The target was a BLUF domain-containing protein from Sphingomonadaceae, possibly just one domain of it.

Target sequence: MKRLLYISTARSILHASELDDLLLKAREANSRVGITGLLIVGGRRFLQVLEGADEAIAATYERIRHDPRHFALVKLHDKEVGSRAFGSWAMGFEQVVDG

Starting nanobody, numbered sequentially along its chain: EVQLQESGGGLVQAGGSLRLSCAASGRTSGIVLNGWFRQAPGKEREFVAEIWRIKGVIYYADSVKGRFTISRDNAKNTVYLQMNSLKPEDTAVYYCAAIAYVGDLNLYWGQGTQVTVSS

Predicted starting complex, target first:
Amino acid sequence: MKRLLYISTARSILHASELDDLLLKAREANSRVGITGLLIVGGRRFLQVLEGADEAIAATYERIRHDPRHFALVKLHDKEVGSRAFGSWAMGFEQVVDG
Amino acid sequence: EVQLQESGGGLVQAGGSLRLSCAASGRTSGIVLNGWFRQAPGKEREFVAEIWRIKGVIYYADSVKGRFTISRDNAKNTVYLQMNSLKPEDTAVYYCAAIAYVGDLNLYWGQGTQVTVSS
């Protein structure tokens, strides 16, 4: 099982309805291929962790890497793991704000 | 901004222990992830351990599992790395890191602390 952690920069700030739609689609896609994870949004930056089978993670990362909605994608690490840390969610979500 | 300061490095014999500390100051309420990395001479910086704010999720590099423990004291804004059963190959400059929201999510680094393990 593989765990992928990366940070990226959105090309535009997503509004609440756009974030809701993105999360709905990500949760459907992730459930279909057995991926779980967490997305943290702060300003224009995304921090994302994904957990799943090696082939599912590889395919999902290729799709994400070519998604025009973000750029300056940096993989922080990509590791084999024994178990999931975020297995309760197809995609957990947190938006970080001041105050 | 966030400032990180490591301490607790030094010289220790193989099999010994050290505890590193990483004190965070500045705009620390936005920290979402803390980590430790290390860099030996002539090598690239490598991941050692990380701890997430959400659920307290922790990950270790395979080379340190079972020997190193990362922990966090939120009241002191300090992250620790307890290093036990030290080996000469653990010799490196150890850096703490944080990903924190300060206007945007940003990556912050400390200055590093030297750990030297003698045989």
């Amino acid at each position: 099982m593989k765990r992928l952690l990366y940070i990226s920069t959105a090309r535009s700030i997503l509004h609440a309805s756009e974030l809701d739609d993105l999360l709905l689609k990500a949760r459907e896609a992730n459930s279909r291929v057995g991926i779980t994870g967490l997305l943290i949004v702060g300003g224009r930056r995304f921090l994302q962790v994904l957990e799943g089978a090696d082939e599912a993670i590889a395919a999902t990362y290729e799709r994400i890497r070519h998604d025009p909605r973000h750029f300056a994608l940096v993989k922080l690490h990509d590791k084999e793991v024994g178990s999931r840390a975020f297995g309760s969610w197809a995609m957990g979500f947190e938006q970080v704000v001041d105050g | 901004e966030v400032q990180l300061q490591e301490s607790g490095g030094g010289l220790v014999q193989a099999g010994g222990s050290l505890r590193l500390s990483c004190a965070a100051s500045g705009r620390t309420s936005g920290i979402v992830l803390n980590g430790w990395f290390r860099q030996a001479p002539g090598k690239e910086r490598e991941f050692v351990a990380e701890i997430w704010r959400i659920k307290g999720v922790i990950y270790y590099a395979d080379s340190v599992k079972g020997r190193f423990t990362i922990s966090r004291d939120n009241a002191k804004n300090t992250v620790y790395l307890q290093m036990n059963s030290l080996k000469p190959e653990d010799t490196a400059v150890y850096y703490c890191a944080a990903i924190a929201y300060v206007g945007d999510l940003n990556l912050y680094w400390g200055q590093g602390t030297q750990v030297t393990v003698s045989s």

All structures and binding outcomes here were computed, and none was measured in an experiment.

The Tyr101Trp + Asn106Glu form of the binder was predicted to grip the target less tightly than the starting design, which remained the incumbent. In CDR3, Tyr101 had rested against the target's Gly42, Gly43 and Val96 to Asp98, while Asn106 hydrogen-bonded to the target's Arg45. The mutant could not be placed reliably, so neither substitution could be singled out.

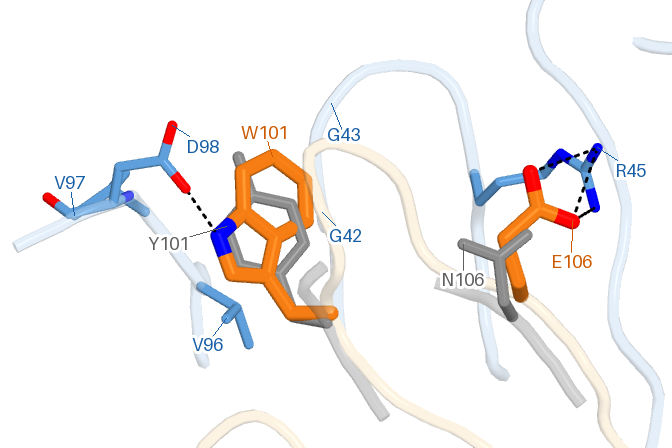
Tyr101Trp + Asn106Glu near target Gly42, Arg45 and Val96 to Asp98, with old side chains gray, new ones orange and target residues blue. Each close-up shows one of several predicted models, with close polar atoms joined by dashes; only those that persist from model to model count as bonds in the text.

The binder bearing Leu33Trp + Lys55Gly + Tyr101Met was predicted to engage the target far more tightly and became the incumbent. In CDR1, Leu33 had only grazed the target's Leu5, whereas tryptophan lay against both Leu5 and Leu76. Gly55 in CDR2 gave up lysine's contact with the target's Trp89, and Met101 kept most of tyrosine's partners. Better coverage of the two leucines plausibly helped, though the three changes were not separated.

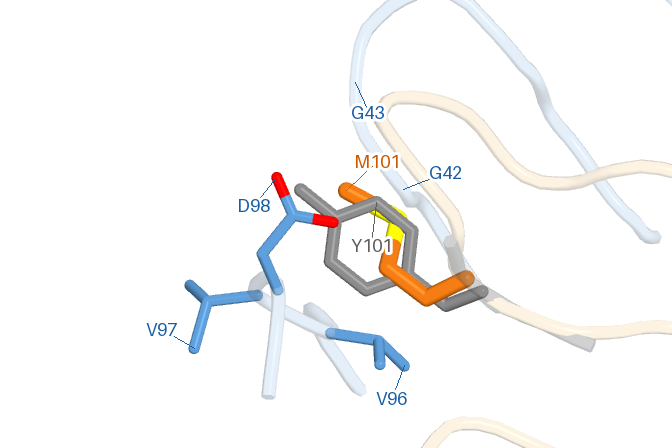
Tyr101Met beside target Gly42, Gly43 and Val96 to Asp98.

With Ile54Leu + Ile99Tyr, the binder fell far short of the incumbent in predicted binding. Ile54 had touched the target's Leu38, Trp89 and Glu94, and Ile99 the target's Leu47. No dependable binding arrangement emerged. Tyrosine may have been too bulky beside Leu47, but that was only an inference.

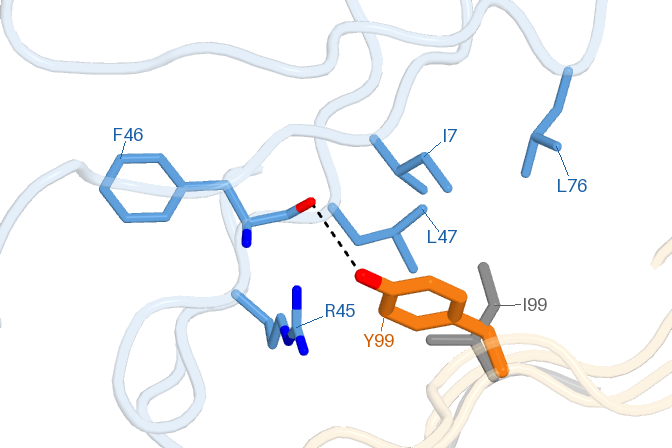
Ile99Tyr among target Ile7, Arg45, Leu47 and Leu76.

Once the binder acquired Tyr59Ile, the modelled complex was more stable, and this mutant took over. Isoleucine in CDR2 stayed against the target's Arg3 and exchanged Val81 for Ala85 and Phe86, nonpolar partners suited to an aliphatic side chain. The gain came even though the binder's Glu50 lost its salt bridge to Arg3.

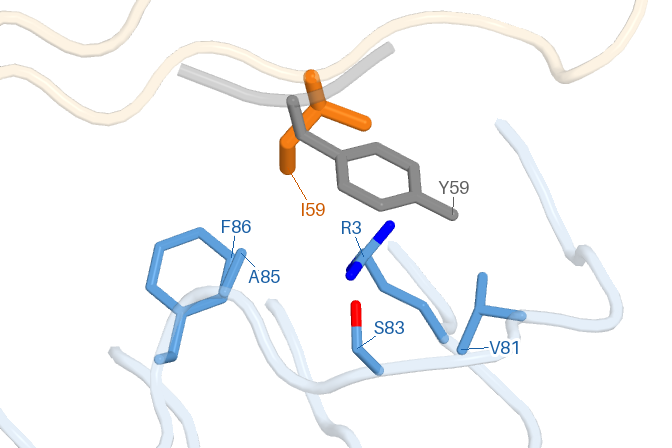
Tyr59Ile near target Arg3, Val81, Ala85 and Phe86.

For Val32Gly + Asp104Glu, predicted binding went down, and the incumbent stayed. Glycine removed the side chain that had covered the target's Ile40 and Val96. Glu104 formed a salt bridge with the target's Arg45, where aspartate had paired with Arg44 and hydrogen-bonded to its backbone. The new charge pair apparently did not make up for what was lost.

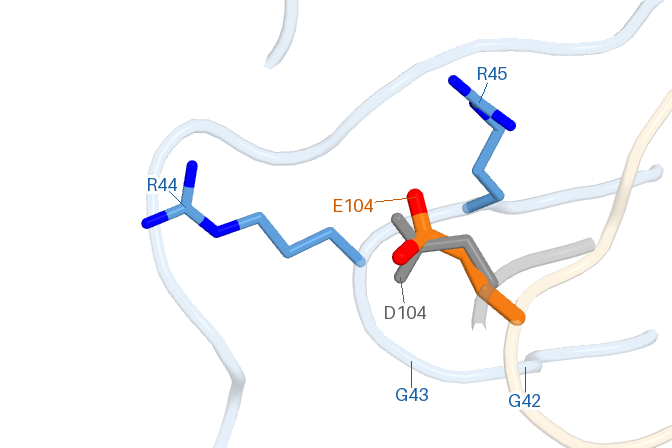
Asp104Glu beside target Gly42 to Arg45.

When Val57Leu was made, predicted recognition of the target continued essentially unaltered, so valine was kept. The longer CDR2 side chain still met the target's Phe86 and also reached Trp89. This edge seemed to accept either aliphatic residue without rewarding the extra contact.

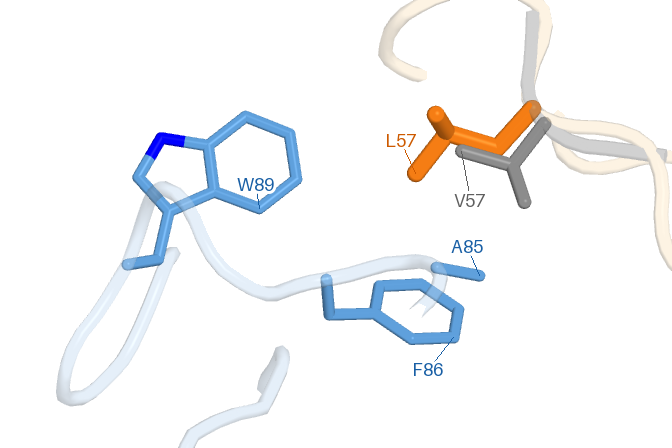
Val57Leu near target Ala85, Phe86 and Trp89.

The Ile59Glu + Met101Leu form was expected to hold the target less tightly and was set aside. Glu59 made a salt bridge with the target's Arg3 but left Ala85 and Phe86, and the binder's Lys65 came near the like-charged target Lys79. Leu101 kept methionine's partners. The contacts pointed toward position 59, although a poorer leucine fit remained possible.

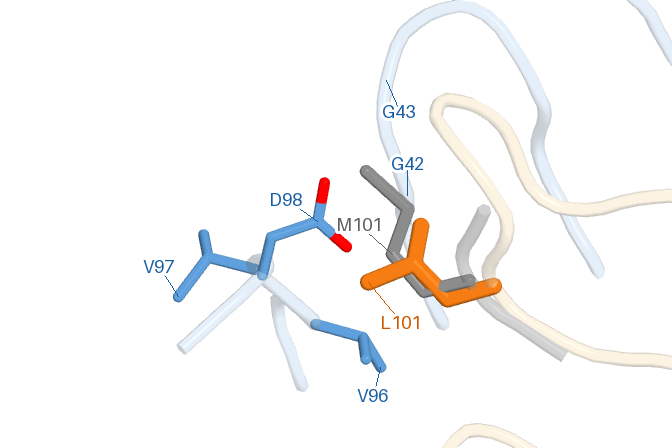
Met101Leu beside target Gly42 and Val96 to Asp98.

The binder bearing Trp33Asp + Asp104Thr + Leu105Ser engaged the target far less tightly in the prediction and was dropped. Asp33 no longer covered the target's Leu5. Leu105 had lain against the target's Ile40, Val41, Gly42 and Arg45, with its backbone hydrogen-bonded to Gly42 and Arg45. Now Ser105 and Thr104 merely brushed Arg45. Small polar groups were probably poor replacements for two hydrophobic anchors.

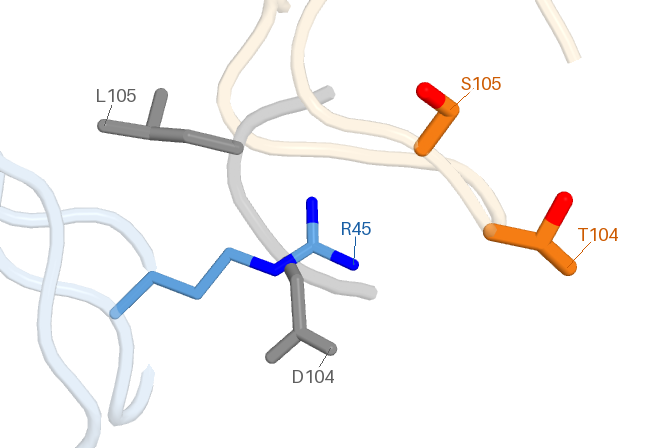
Leu105Ser + Asp104Thr near target Arg45, with the old binder overlaid on the new pose.

Assessed by computation, Trp52Phe + Leu105Trp badly underperformed the incumbent. Trp52 in CDR2 had spanned the target's Leu5, Leu38, Ile40, Leu47, Val49 and Phe86, and the smaller phenylalanine ring lost Ile40 and Leu47. Trp105 lost the backbone pairing with the target's Gly42. One side chain was perhaps too small and the other too large.

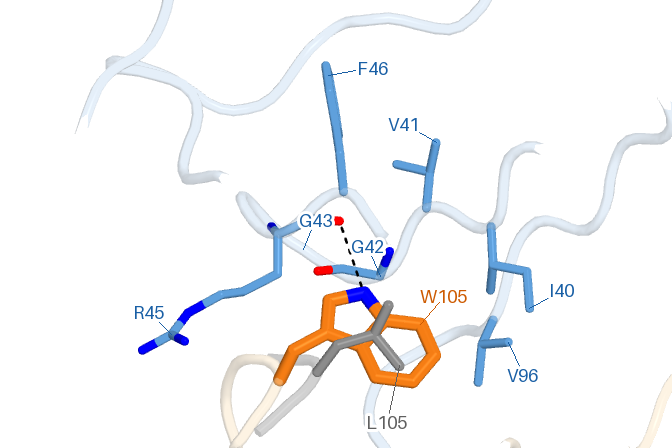
Leu105Trp among target Ile40, Val41, Gly42 and Arg45.

With Val32Tyr + Ile54Val + Gly103Ser, the modelled complex was less stable, and the incumbent stood. Tyr32 retained the target's Val96 but not Ile40, while Val54 traded the target's Ile40 and Glu94 for Leu38. Ser103 preserved the backbone hydrogen bond to the target's Asp98. Uncovering Ile40 from two sides was a plausible cost.

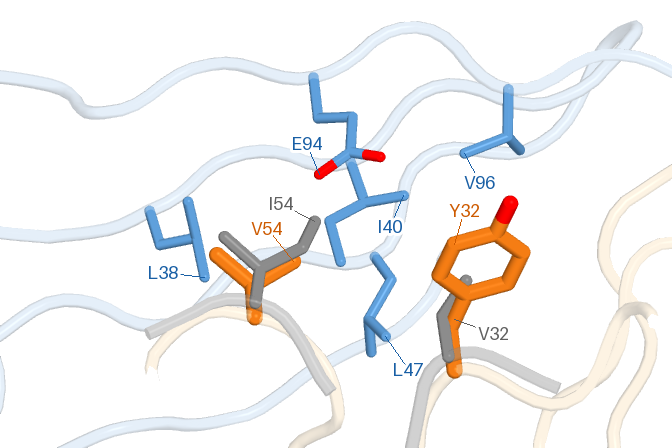
Ile54Val + Val32Tyr near target Leu38, Ile40, Glu94 and Val96.

For Leu105Ile, computed binding went down, and leucine stayed. Isoleucine kept the same target neighbours and both backbone hydrogen bonds, so the contacts did not explain the loss. Branching closer to the backbone may have fitted less comfortably.

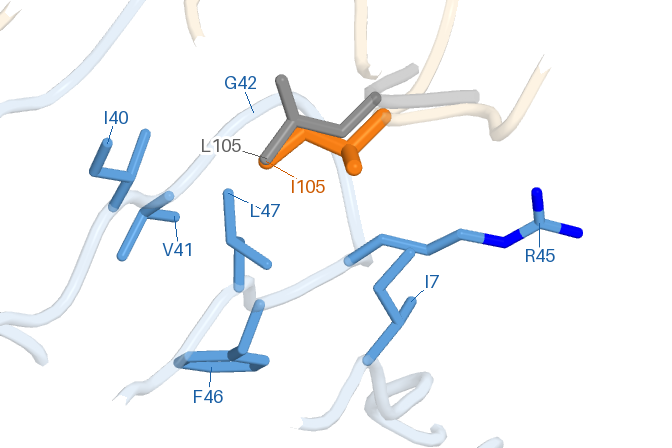
Leu105Ile among target Ile40 to Gly42 and Arg45 to Leu47.

When Glu50Gln + Trp52Glu + Ile99Met were made, predicted recognition deteriorated sharply, and the mutant was discarded. Glu50 had hydrogen-bonded to the target's His77, while Trp52 and Ile99 shared the target's Leu47. The mutant's position on the target was uncertain. Putting a carboxylate where tryptophan had covered a broad nonpolar patch was the likeliest problem.

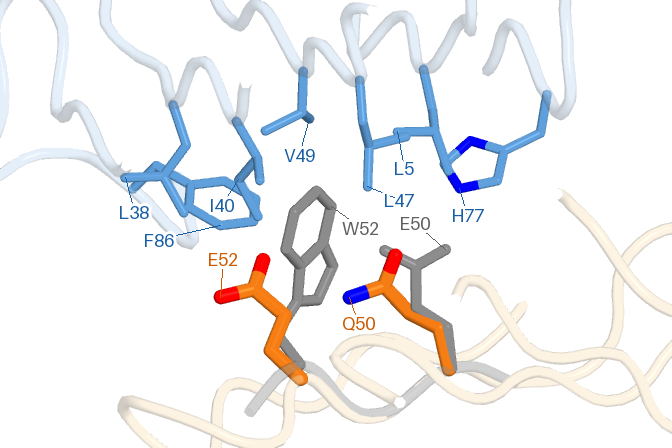
Trp52Glu + Glu50Gln near target Leu5, Leu47, Val49 and His77, with the mutant overlaid on the earlier pose.

The Leu105Glu form was predicted to grip far less tightly and was not kept. Glutamate lost leucine's packing and both backbone hydrogen bonds, and hardly reached the target's Arg45. Despite that nearby positive charge, the site appeared to need a well-fitting hydrophobic side chain to seat the CDR3 backbone.

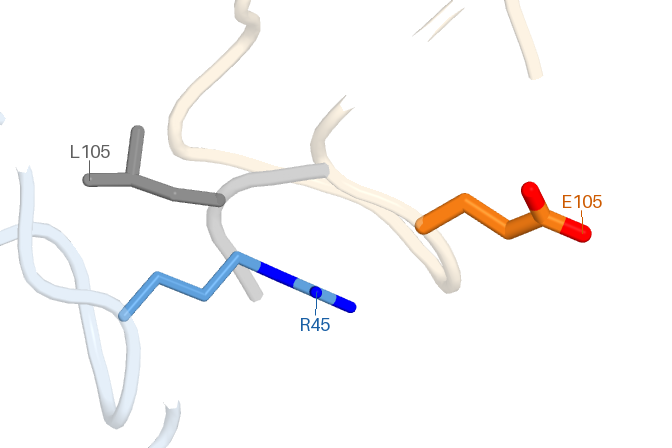
Leu105Glu near target Arg45, with the old binder overlaid on the new pose.

The binder bearing Ile99Val + Asp104Ser was predicted to engage the target more tightly and replaced the incumbent. Val99 still touched the target's Leu47. Ser104 gave up the salt bridge to the target's Arg44 but hydrogen-bonded to the backbone of both Gly42 and Arg44, and the binder's Leu105 and Leu107 gained the target's Phe46 and Leu76, respectively. The smaller side chains may have let CDR3 settle closer.

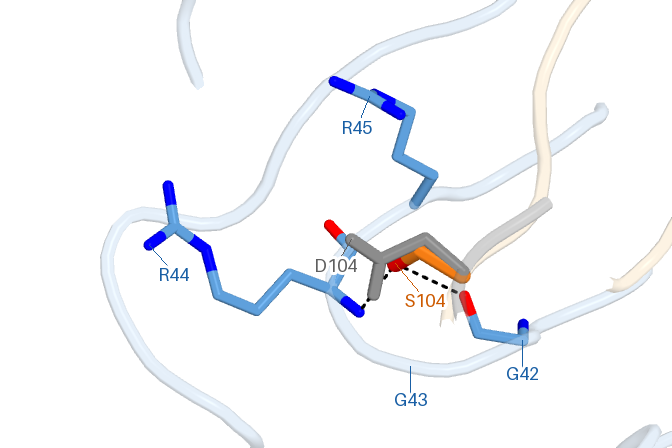
Asp104Ser beside target Gly42 to Arg45.

Assessed next, Val99Met + Met101Phe + Leu105Trp fell far below the incumbent in predicted binding. Met99 only skimmed the target's Leu47, and Phe101 lost the target's Val97 while reaching Arg45 and Gly99. Trp105 again forfeited the backbone pairing with the target's Gly42, and the binder's Trp33 came away from target Leu5 and Leu47. The added bulk probably disturbed the fit.

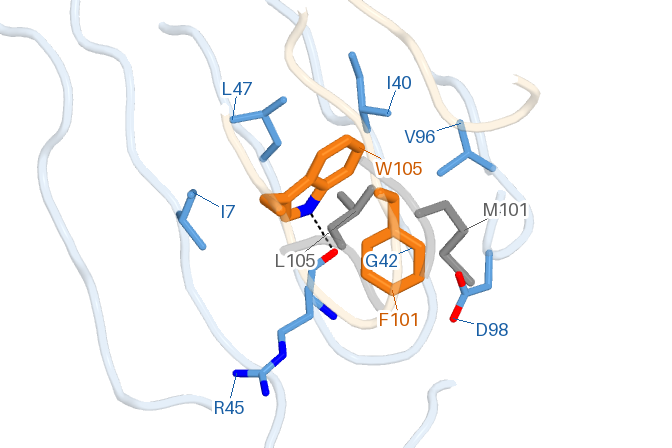
Leu105Trp + Met101Phe near target Ile40, Gly42, Arg45 and Val96.

After the binder acquired Ile59Tyr + Val102Tyr + Ser104Asn, the modelled complex was more stable, and all three were carried forward. Tyr59 lay against the target's Arg3 and Ala85 and hydrogen-bonded to the Ser83 backbone. The binder's framework residues Asp62 and Lys65 gained hydrogen bonds to target Gly82 and Ser83, and Glu50 recovered its salt bridge to Arg3. Asn104 bonded to the target's Arg44 backbone and leaned on Arg45, while Tyr102, like valine, scarcely met the target's Asp98. Since isoleucine had earlier beaten tyrosine at 59, either the preference depended on context or the other substitutions supplied the gain.

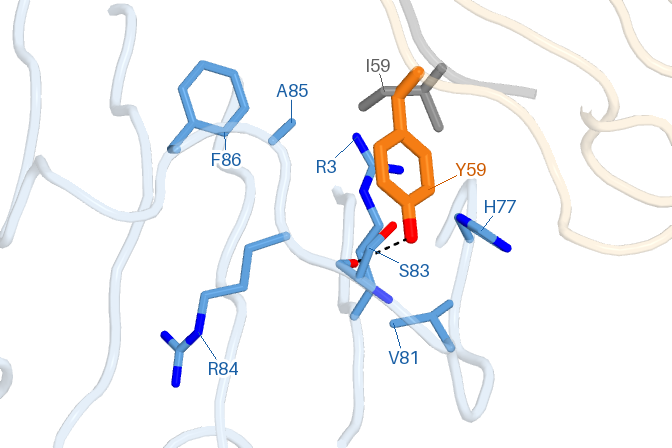
Ile59Tyr near target Arg3, Ser83, Ala85 and Phe86.

This mutant was the best overall, with a confidently modelled interface and far better predicted binding than the start. It carried Leu33Trp + Lys55Gly + Ile99Val + Tyr101Met + Val102Tyr + Asp104Asn.

Final sequence: EVQLQESGGGLVQAGGSLRLSCAASGRTSGIVWNGWFRQAPGKEREFVAEIWRIGGVIYYADSVKGRFTISRDNAKNTVYLQMNSLKPEDTAVYYCAAVAMYGNLNLYWGQGTQVTVSS

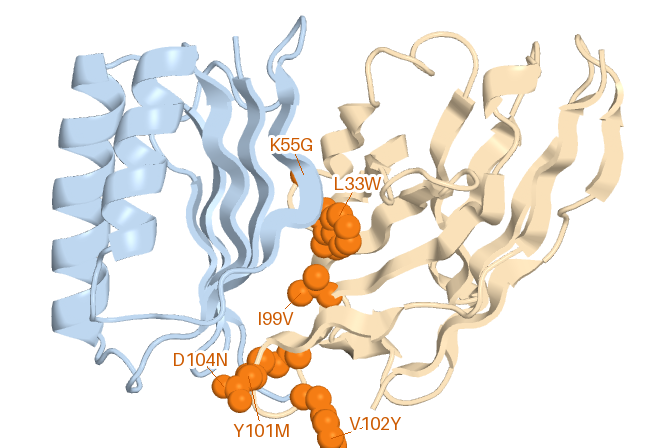
The final complex, with the target pale blue, the binder pale orange and side chains differing from the start as orange spheres.

Taken together, the predictions favored hydrophobic cover for the target's strands around Leu5, Leu38, Ile40, Leu47 and Val49. The best designs supplied it with tryptophans at binder positions 33 and 52 and compact aliphatic residues at 32, 54 and 99, while Met101 lay along the target's Val96 to Asp98. The clearest preference was for leucine at binder position 105, with its backbone bonded to target Gly42 and Arg45. Even isoleucine did worse there.

At the rim, the predictions favored designs with serine or asparagine at binder position 104, bonded to the target's Arg44 backbone, and accepted isoleucine or tyrosine at 59 and valine or leucine at 57. They argued against acidic residues at binder positions 33, 52 and 105, extra bulk at 99 or 105, and trading nonpolar packing for a salt bridge, although most of these lessons came from substitutions made in combination.